Client: The target is ferrous iron transport protein A from Bifidobacterium: MSNQKFRSTPGRAPAGQTPDGKPLTVRDCPLHVDATITGIRLDPQHRFRMLELGLRVGTTIRVTQRSNAGGRVVARGPERIALDGQTAASILLNLK

The starting nanobody, numbered sequentially along its chain: EVQLVESGGGLVQAGGSLRLSCVASGITIENNIMAWYRQPPGNERDWVATIWGSYTSYADSVKGRFTVSRDNAKNTLYLQMNSLEPEDTATYYCWDQNNEIWGQGTLVTVSS

Structure prediction before any mutation:
């Protein structure tokens, strides 16, 4: 009796999830690729600060640098915005 | 010991093709964010392509000409480069974003 297993064809990872099925955040994002903000899981005061920086649901960004303690630098057009690790982990993305 | 080792670079005429390889040892790259970068002579290192699971993305300058892929059984990242142009001349590096490990690079020279 043959125990051949058919290899499952790898599917495209959902644009908003890591390969292991967790929500994709700015902290987990590949560098230099375009991504769209789909959620901001911050308290109202911090969410307002994100809006003041032009970071809202629907905004396209790129993560351009990693920094200590999980920090990330994001590009929005010509602007560069440094986010600490906790904030970066709280901004949800879809990869484009 | 963790290493990324690139190979496959060389001299090629414009319009030609090359396939670069990056063999990983000491780590498993299957679920990692893996990327190719290039450093043209006298310039900064530029992003070229990224693969993560089945997700791929490319710099505008190489879209349609370059293809990144991975062979998980061989723990190897590839860059297929077609329709090469002189401006593709650079040292090409593979990079593991998760572990922050660079390879030592492989030189590609495209002559007209």
């Amino acid at each position: 009796m043959s125990n051949q297993k058919f290899r499952s064809t790898p599917g495209r990872a959902p644009a908003g999830q890591t390969p292991d099925g967790k929500p994709l955040t700015v902290r987990d994002c590949p560098l230099h690729v375009d991504a769209t903000i789909t959620g901001i899981r911050l308290d109202p005061q911090h969410r307002f600060r994100m809006l003041e920086l032009g970071l809202r649901v629907g905004t396209t960004i790129r993560v351009t640098q990693r920094s200590n303690a999980g920090g990330r630098v994001v590009a929005r057009g010509p602007e560069r915005i440094a986010l600490d690790g906790q904030t970066a982990a709280s901004i949800l993305l879809n990869l484009k | 010991e963790v290493q990324l080792v690139e190979s496959g670079g060389g001299l090629v005429q414009a319009g030609g093709s090359l396939r670069l390889s990056c063999v990983a040892s000491g780590i498993t790259i299957e679920n990692n964010i893996m990327a190719w970068y290039r450093q043209p002579p006298g310039n900064e290192r530029d992003w070229v392509a990224t693969i993560w699971g089945s997700y791929t993305s490319y710099a505008d300058s190489v879209k349609g000409r370059f293809t990144v892929s991975r062979d998980n059984a061989k723990n190897t990242l590839y860059l297929q480069m077609n329709s090469l142009e002189p401006e593709d001349t650079a040292t090409y590096y593979c990079w593991d974003q998760n572990n922050e490990i660079w390879g030592q690079g492989t030189l590609v020279t495209v002559s007209s």

Consultant: All structures and binding effects here are computed, not measured, and may be mistaken.

Client: The first round makes Ile33Tyr in the binder's CDR1 and Ser54Gln in CDR2. Ile33 rests on target Pro30, while Ser54 touches target Arg12 and hydrogen-bonds to the Ala13 backbone. Do these changes weaken binding?

Consultant: Yes, they are predicted to weaken it greatly, and no reliable bound structure emerges. Both side chains grow, so crowding is plausible, but either could be responsible.

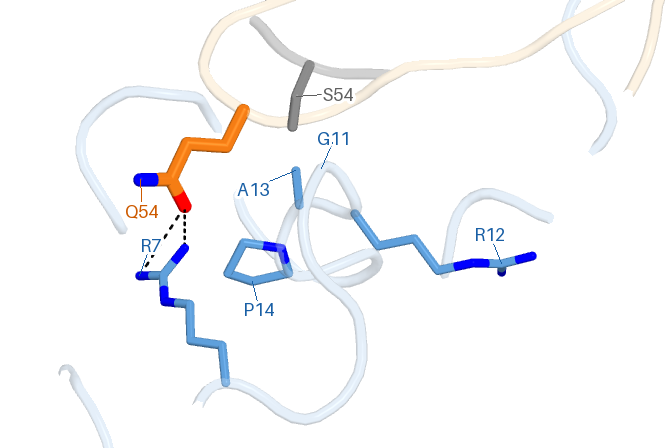
Ser54Gln near target Gly11, Arg12 and Ala13, with the old side chain gray, the new one orange and target residues blue. The close-ups each come from a single predicted structure, whose polar contacts are dashed; a bond that most other predictions lack is treated as absent in the text.

Client: Back on the starting design, take Trp52Val, Ser54Gly, Ser57Ala and CDR3's Glu100Asp. Trp52 lies against target Thr18, Pro19, Leu24, Pro30 and Leu95. Ser54 meets Arg12 and Ala13, Ser57 touches Val33, and Glu100 forms a salt bridge with Arg66. Is binding lost?

Consultant: Yes, predicted binding declines steeply, leaving the pose uncertain. Valine probably cannot cover the largely nonpolar patch beneath the tryptophan, though three other changes cloud that inference.

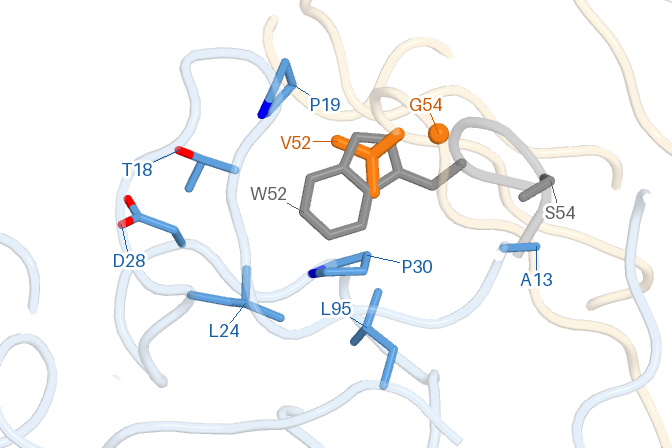
Trp52Val and Ser54Gly near target Ala13, Pro19, Pro30 and Leu95.

Client: Next come Ile33Leu, Ser54Glu, Ser57Phe and Glu100Ser, at positions facing target Pro30, Arg12 and Ala13, Val33, and Arg66, respectively. Is this an improvement or a regression?

Consultant: A large predicted regression, without a trustworthy pose. Serine lacks the charge to pair with target Arg66, and phenylalanine may be too bulky at binder position 57.

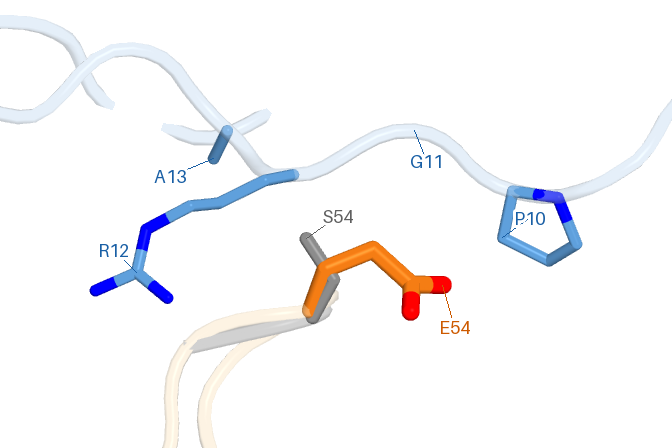
Ser54Glu, laid onto the earlier design's pose, near target Gly11, Arg12 and Ala13.

Client: Ser54Phe and Tyr55Asn replace the serine beside target Arg12 and Ala13 and the tyrosine on target Val33 and Leu95. Can I order them without worrying about losing binding?

Consultant: No, binding is expected to drop sharply, and the binder finds no convincing placement. Phenylalanine has no side-chain hydrogen bond to offer, and asparagine is probably a poor partner for two hydrophobic residues.

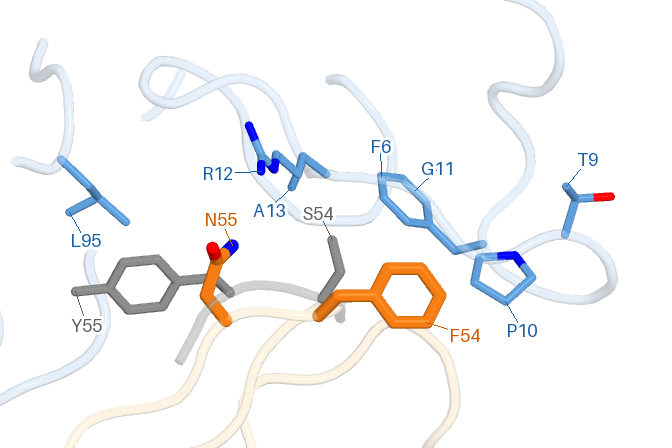
Ser54Phe and Tyr55Asn near target Arg12, Ala13 and Leu95.

Client: Neither Met34 in CDR1 nor Gly53 in CDR2 touches the target consistently. Do Met34Leu and Gly53Leu weaken binding?

Consultant: No, they strengthen it in the predictions, and this becomes the running best. Leu34 still makes no steady contact, but Leu53 reaches target Ala13 and Pro19, plausibly burying nonpolar surface that glycine left open. Other contacts shift too. Binder Asn31 meets Pro19, Thr50 meets Val33, and Ser57 hydrogen-bonds to the His32 backbone, while framework residues Tyr37 and Trp47 let go of target His32 and Val33, respectively.

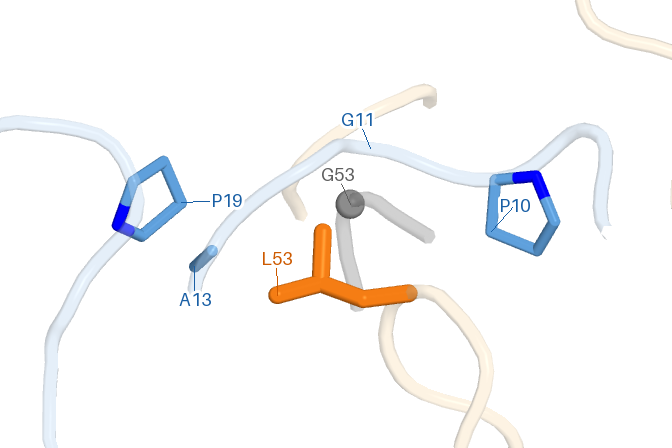
Gly53Leu near target Pro10, Gly11, Ala13 and Pro19.

Client: On that design, consider Glu30Leu, Asn31Thr, Leu53Val and Glu100Arg. Glu30 grazes target Gly11, Asn31 touches Pro19, Leu53 contacts Ala13 and Pro19, and Glu100 pairs with Arg66. Is binding lost?

Consultant: Yes, computed binding falls a long way, with no dependable pose. Arginine at binder position 100 would put like charges together at target Arg66, and valine may not reach as far as leucine.

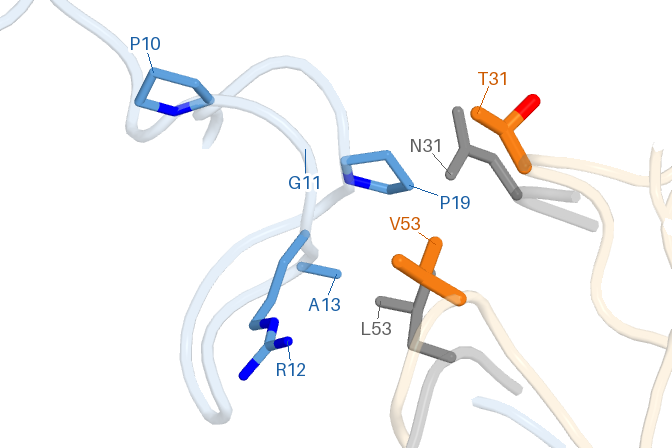
Leu53Val and Asn31Thr near target Pro10, Ala13 and Pro19.

Client: Trp52Phe and Leu53Tyr alter the tryptophan spanning target Thr18, Pro19, Leu24, Pro30 and Leu95, and the leucine on Ala13 and Pro19. Is that an improvement or a regression over the running best?

Consultant: Neither; it is predicted to perform on par, so the running best stays. Phe52 keeps only target Pro30 and Leu95, and Tyr53 moves to Pro14. This suggests that a smaller aromatic ring can do the essential work at binder position 52.

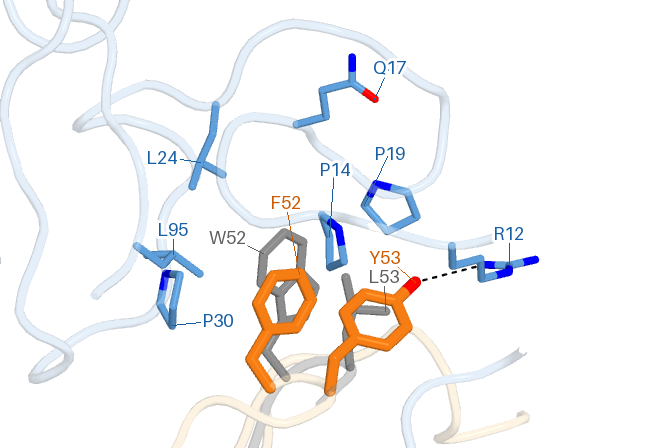
Trp52Phe and Leu53Tyr near target Pro14, Pro19, Pro30 and Leu95.

Client: What about Leu53Phe with Ser54Trp? Leu53 sits on target Ala13 and Pro19, and Ser54 now has no steady partner. Can I order this without risking binding?

Consultant: No, modelled binding drops heavily. Phe53 touches target Pro14 and Pro19, Trp54 spreads along Gly11 through Pro14, and Tyr55 picks up Ala13, while binder Gln97 loses its backbone hydrogen bond to Arg66. The contacts do not explain so large a fall, and show that touching more of the target need not help.

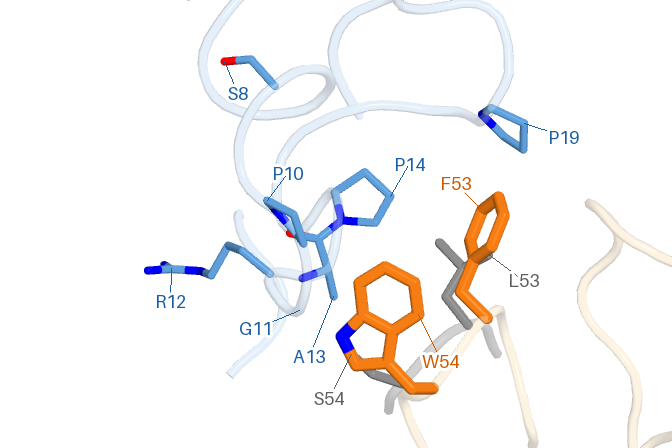
Ser54Trp and Leu53Phe near target Gly11, Arg12, Ala13, Pro14 and Pro19.

Client: The next round combines Asn31Ile, Trp52Tyr, Ser54Arg and Tyr55Phe. Asn31 touches target Pro19, Trp52 covers the patch around Pro30 and Leu95, and Ser54 lacks a partner. Tyr55 now lies on target Ala15 and Leu95 and hydrogen-bonds to the Ala15 backbone. Do these weaken binding?

Consultant: No, predicted binding strengthens, and all four are carried forward. Ile31 contacts target Pro10 and Pro19, Tyr52 holds Pro30 and Leu95, and Arg54 hydrogen-bonds to the backbone at Gly11 and Ala13. Phe55 gives up its hydrogen bond but keeps Ala15 and Leu95 and adds Lys96, while Leu53 trades Ala13 for Pro10. Nonpolar packing on prolines and a long hydrogen-bond donor probably suit this target loop, though no one change can take the credit.

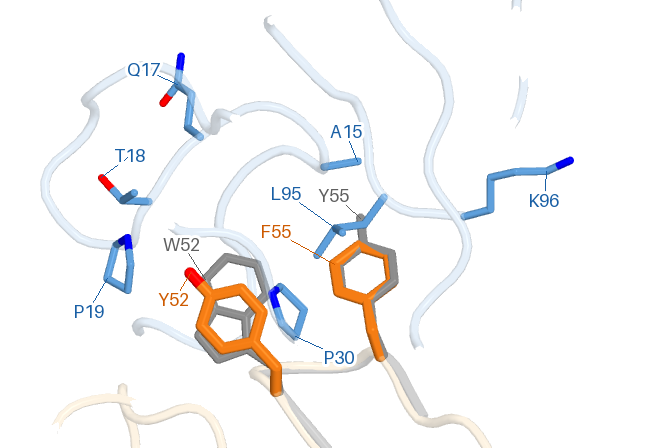
Trp52Tyr and Tyr55Phe near target Ala15, Pro30, Leu95 and Lys96.

Client: From there, try Ile33Gly and Ser57Asn. Ile33 rests on target Pro30; Ser57 touches Val33 and hydrogen-bonds to the His32 backbone. Is binding lost?

Consultant: Yes, it declines in the model. Gly33 has no steady contact, and Asn57 keeps the hydrogen bond but leaves Val33. Binder Thr50 also leaves Val33, Gln97 loses its bond to the Cys29 backbone, and Glu100 packs less against Arg66. Removing the isoleucine may loosen the fit around target Pro30.

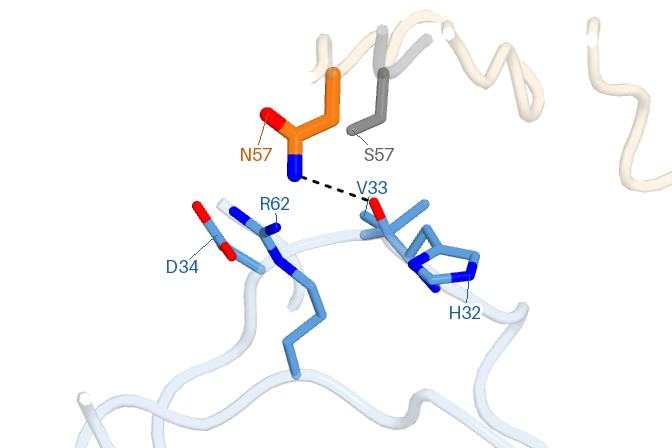
Ser57Asn near target His32, Val33, Asp34 and Arg62.

Client: Tyr52 lies on target Pro30 and Leu95, and Leu53 on Pro10, Gly11 and Pro19. Is Tyr52Asn with Leu53Ser an improvement or a regression over the running best?

Consultant: A severe computed regression, with no credible pose. Two small polar side chains would probably leave those prolines and the leucine poorly covered.

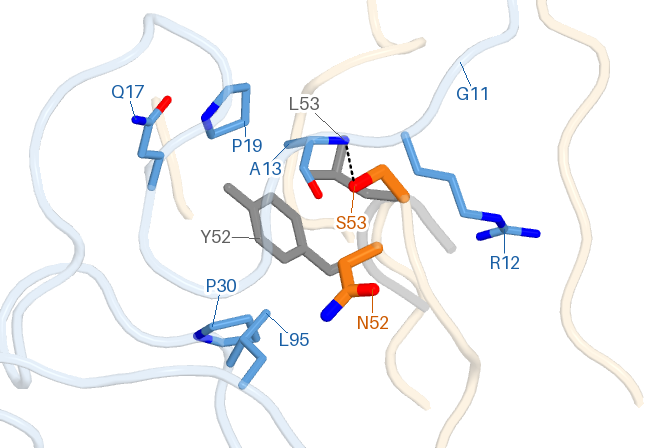
Leu53Ser and Tyr52Asn near target Pro19, Pro30 and Leu95.

Client: Leu53His and Ser57Asp change the leucine on target Pro10, Gly11 and Pro19 and the serine at His32 and Val33. Can I order them and expect binding to hold?

Consultant: No, it is predicted to drop substantially, and the pose is unresolved. Histidine is more polar than leucine, and aspartate may pay a price for burying its charge beside target Val33.

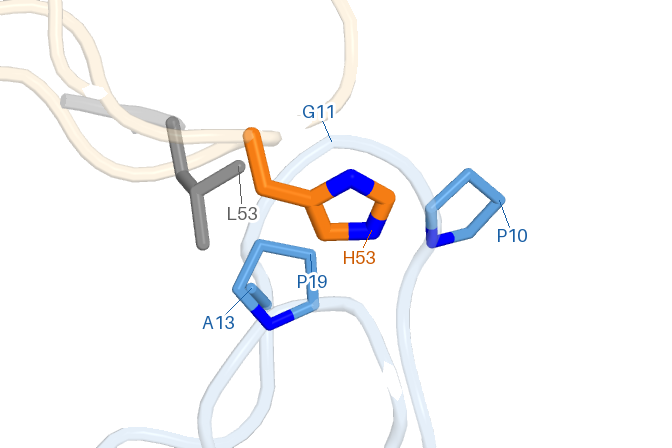
Leu53His near target Pro10, Gly11, Ala13 and Pro19.

Client: Now take Ile31Leu, Leu53Ile, Phe55His and CDR3's Trp95Arg. Ile31 and Leu53 share target Pro10 and Pro19, Phe55 contacts Ala15, Leu95 and Lys96, and the binder's Trp95 rests on target Leu31. Do they weaken binding?

Consultant: Yes, markedly in the predictions, with no settled complex. The likelier causes are the polar replacements for two aromatics, especially arginine against a leucine, but the subtler shape changes could also matter.

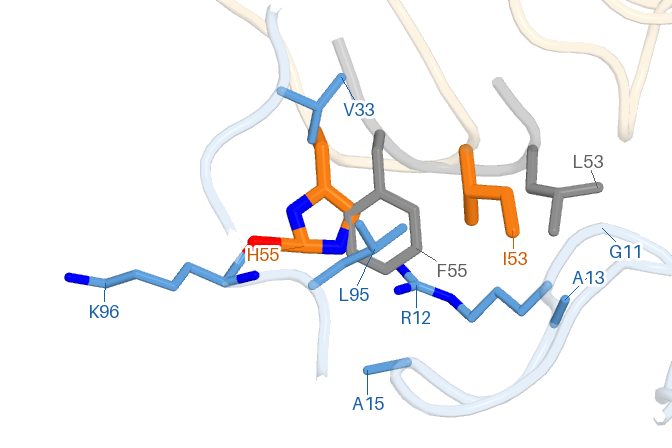
Phe55His and Leu53Ile near target Ala13, Ala15, Leu95 and Lys96.

Client: Glu30 now touches target Pro10, and Phe55 lies on Ala15, Leu95 and Lys96. Is binding lost with Glu30Ile and Phe55Met?

Consultant: Yes, the expected decline is large, and the placement is doubtful. Methionine is hydrophobic too, so the flat, rigid ring may be what counts, unless losing the glutamate is responsible.

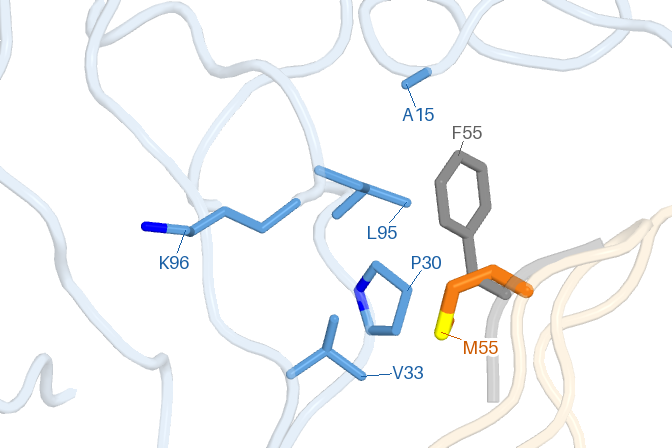
Phe55Met near target Ala15, Leu95 and Lys96.

Client: Glu30Val and Arg54Val replace the glutamate on target Pro10 and the arginine bonded to the Gly11 and Ala13 backbone. How does that compare: improvement or regression?

Consultant: A predicted regression. Val30 only brushes target Pro10, Val54 skims Gly11 and Arg12, and binder Leu53 slips off Pro10. Valine's side chain cannot replace the arginine's hydrogen bonds, which may have steadied this loop.

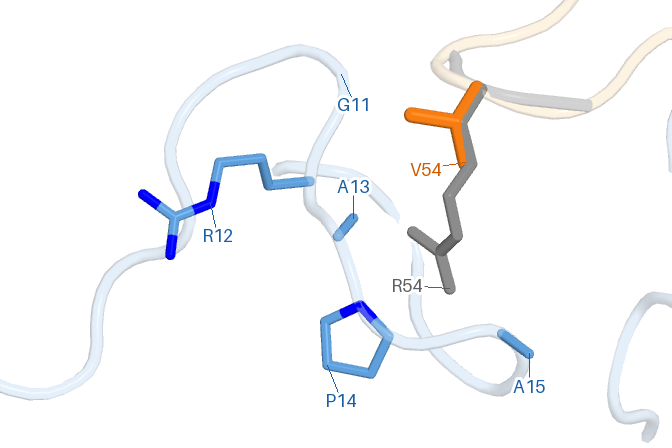
Arg54Val near target Gly11, Arg12 and Ala13.

Client: Consider Tyr52Val, Phe55Arg, Ser57Thr and Glu100Arg. Tyr52 contacts target Pro30 and Leu95, Phe55 meets Ala15, Leu95 and Lys96, Ser57 meets His32 and Val33, and Glu100 pairs with Arg66. Can I order this without losing binding?

Consultant: No, binding likely drops a great deal, and no firm pose is predicted. Two rings disappear, and the new arginines would sit near target Lys96 and Arg66, probably causing repulsion.

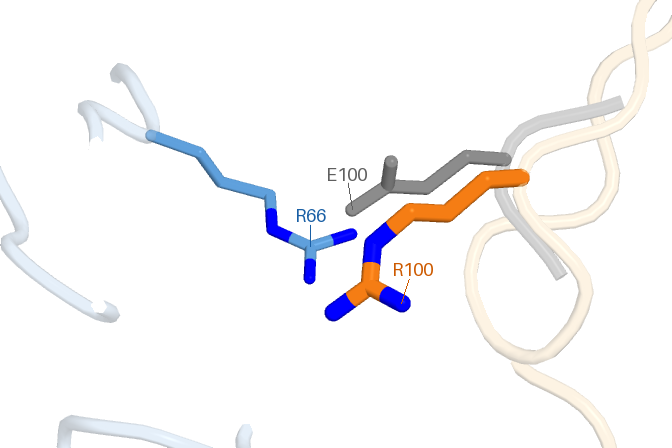
Glu100Arg, laid onto the earlier design's pose, near target Arg66.

Client: Thr56 in CDR2 has no steady target contact, while Glu100 packs against target Arg66 and forms the salt bridge. Do Thr56Ile and Glu100Asp weaken binding?

Consultant: No, they are predicted to strengthen it, and both are kept. Ile56 makes no steady contact either, and Asp100 retains the salt bridge without the packing. Binder Trp95 now leans on Arg66 and Thr50 hydrogen-bonds to the target Leu31 backbone, though Gln97 loses its backbone bond to Arg66. The shorter acid may allow a closer fit, but Ile56 could help indirectly. Aspartate also appeared in the second round, so that loss probably arose from its companion changes.

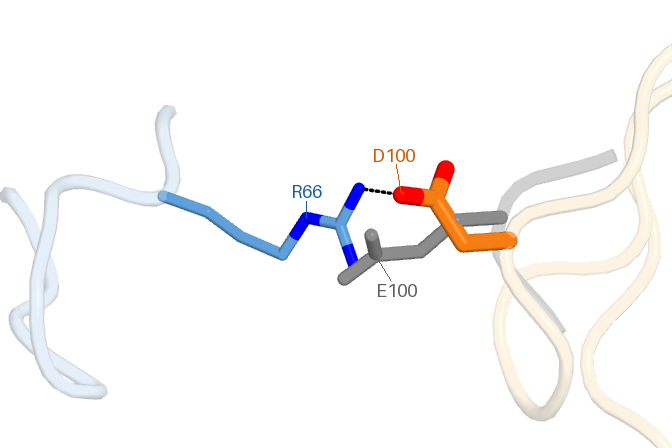
Glu100Asp near target Arg66.

Client: Which design is best overall?

Consultant: This last one, with a confidently modelled interface and far better predicted binding than the start. It carries Asn31Ile, Met34Leu, Trp52Tyr, Gly53Leu, Ser54Arg, Tyr55Phe, Thr56Ile and Glu100Asp: EVQLVESGGGLVQAGGSLRLSCVASGITIEINILAWYRQPPGNERDWVATIYLRFISYADSVKGRFTVSRDNAKNTLYLQMNSLEPEDTATYYCWDQNNDIWGQGTLVTVSS

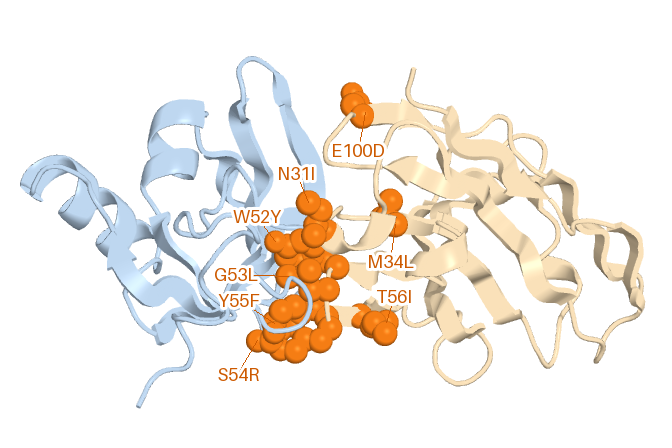
The final complex, with the target pale blue, the binder pale orange and side chains that differ from the start as orange spheres.

Client: What does this target want from a binder?

Consultant: The predictions favor nonpolar cover for its loops: binder Ile31 and Leu53 on target Pro10 and Pro19, Ile33 on Pro30, aromatic rings at binder positions 52 and 55 around target Leu95, and binder Trp95 on target Leu31. They also favor hydrogen bonds to the target's backbone, from Arg54 to Gly11 and Ala13, Thr50 to Leu31, Ser57 to His32, and Gln97 to Cys29 and Leu31, plus an acid at binder position 100 facing Arg66.

They disfavor designs that lose the aromatic side chain at binder position 52, 55 or 95, put serine or histidine at 53, place tryptophan at 54, replace Ile33 or Ser57, or set a positive charge against target Arg66. Since every round made several changes together, each preference remains an inference.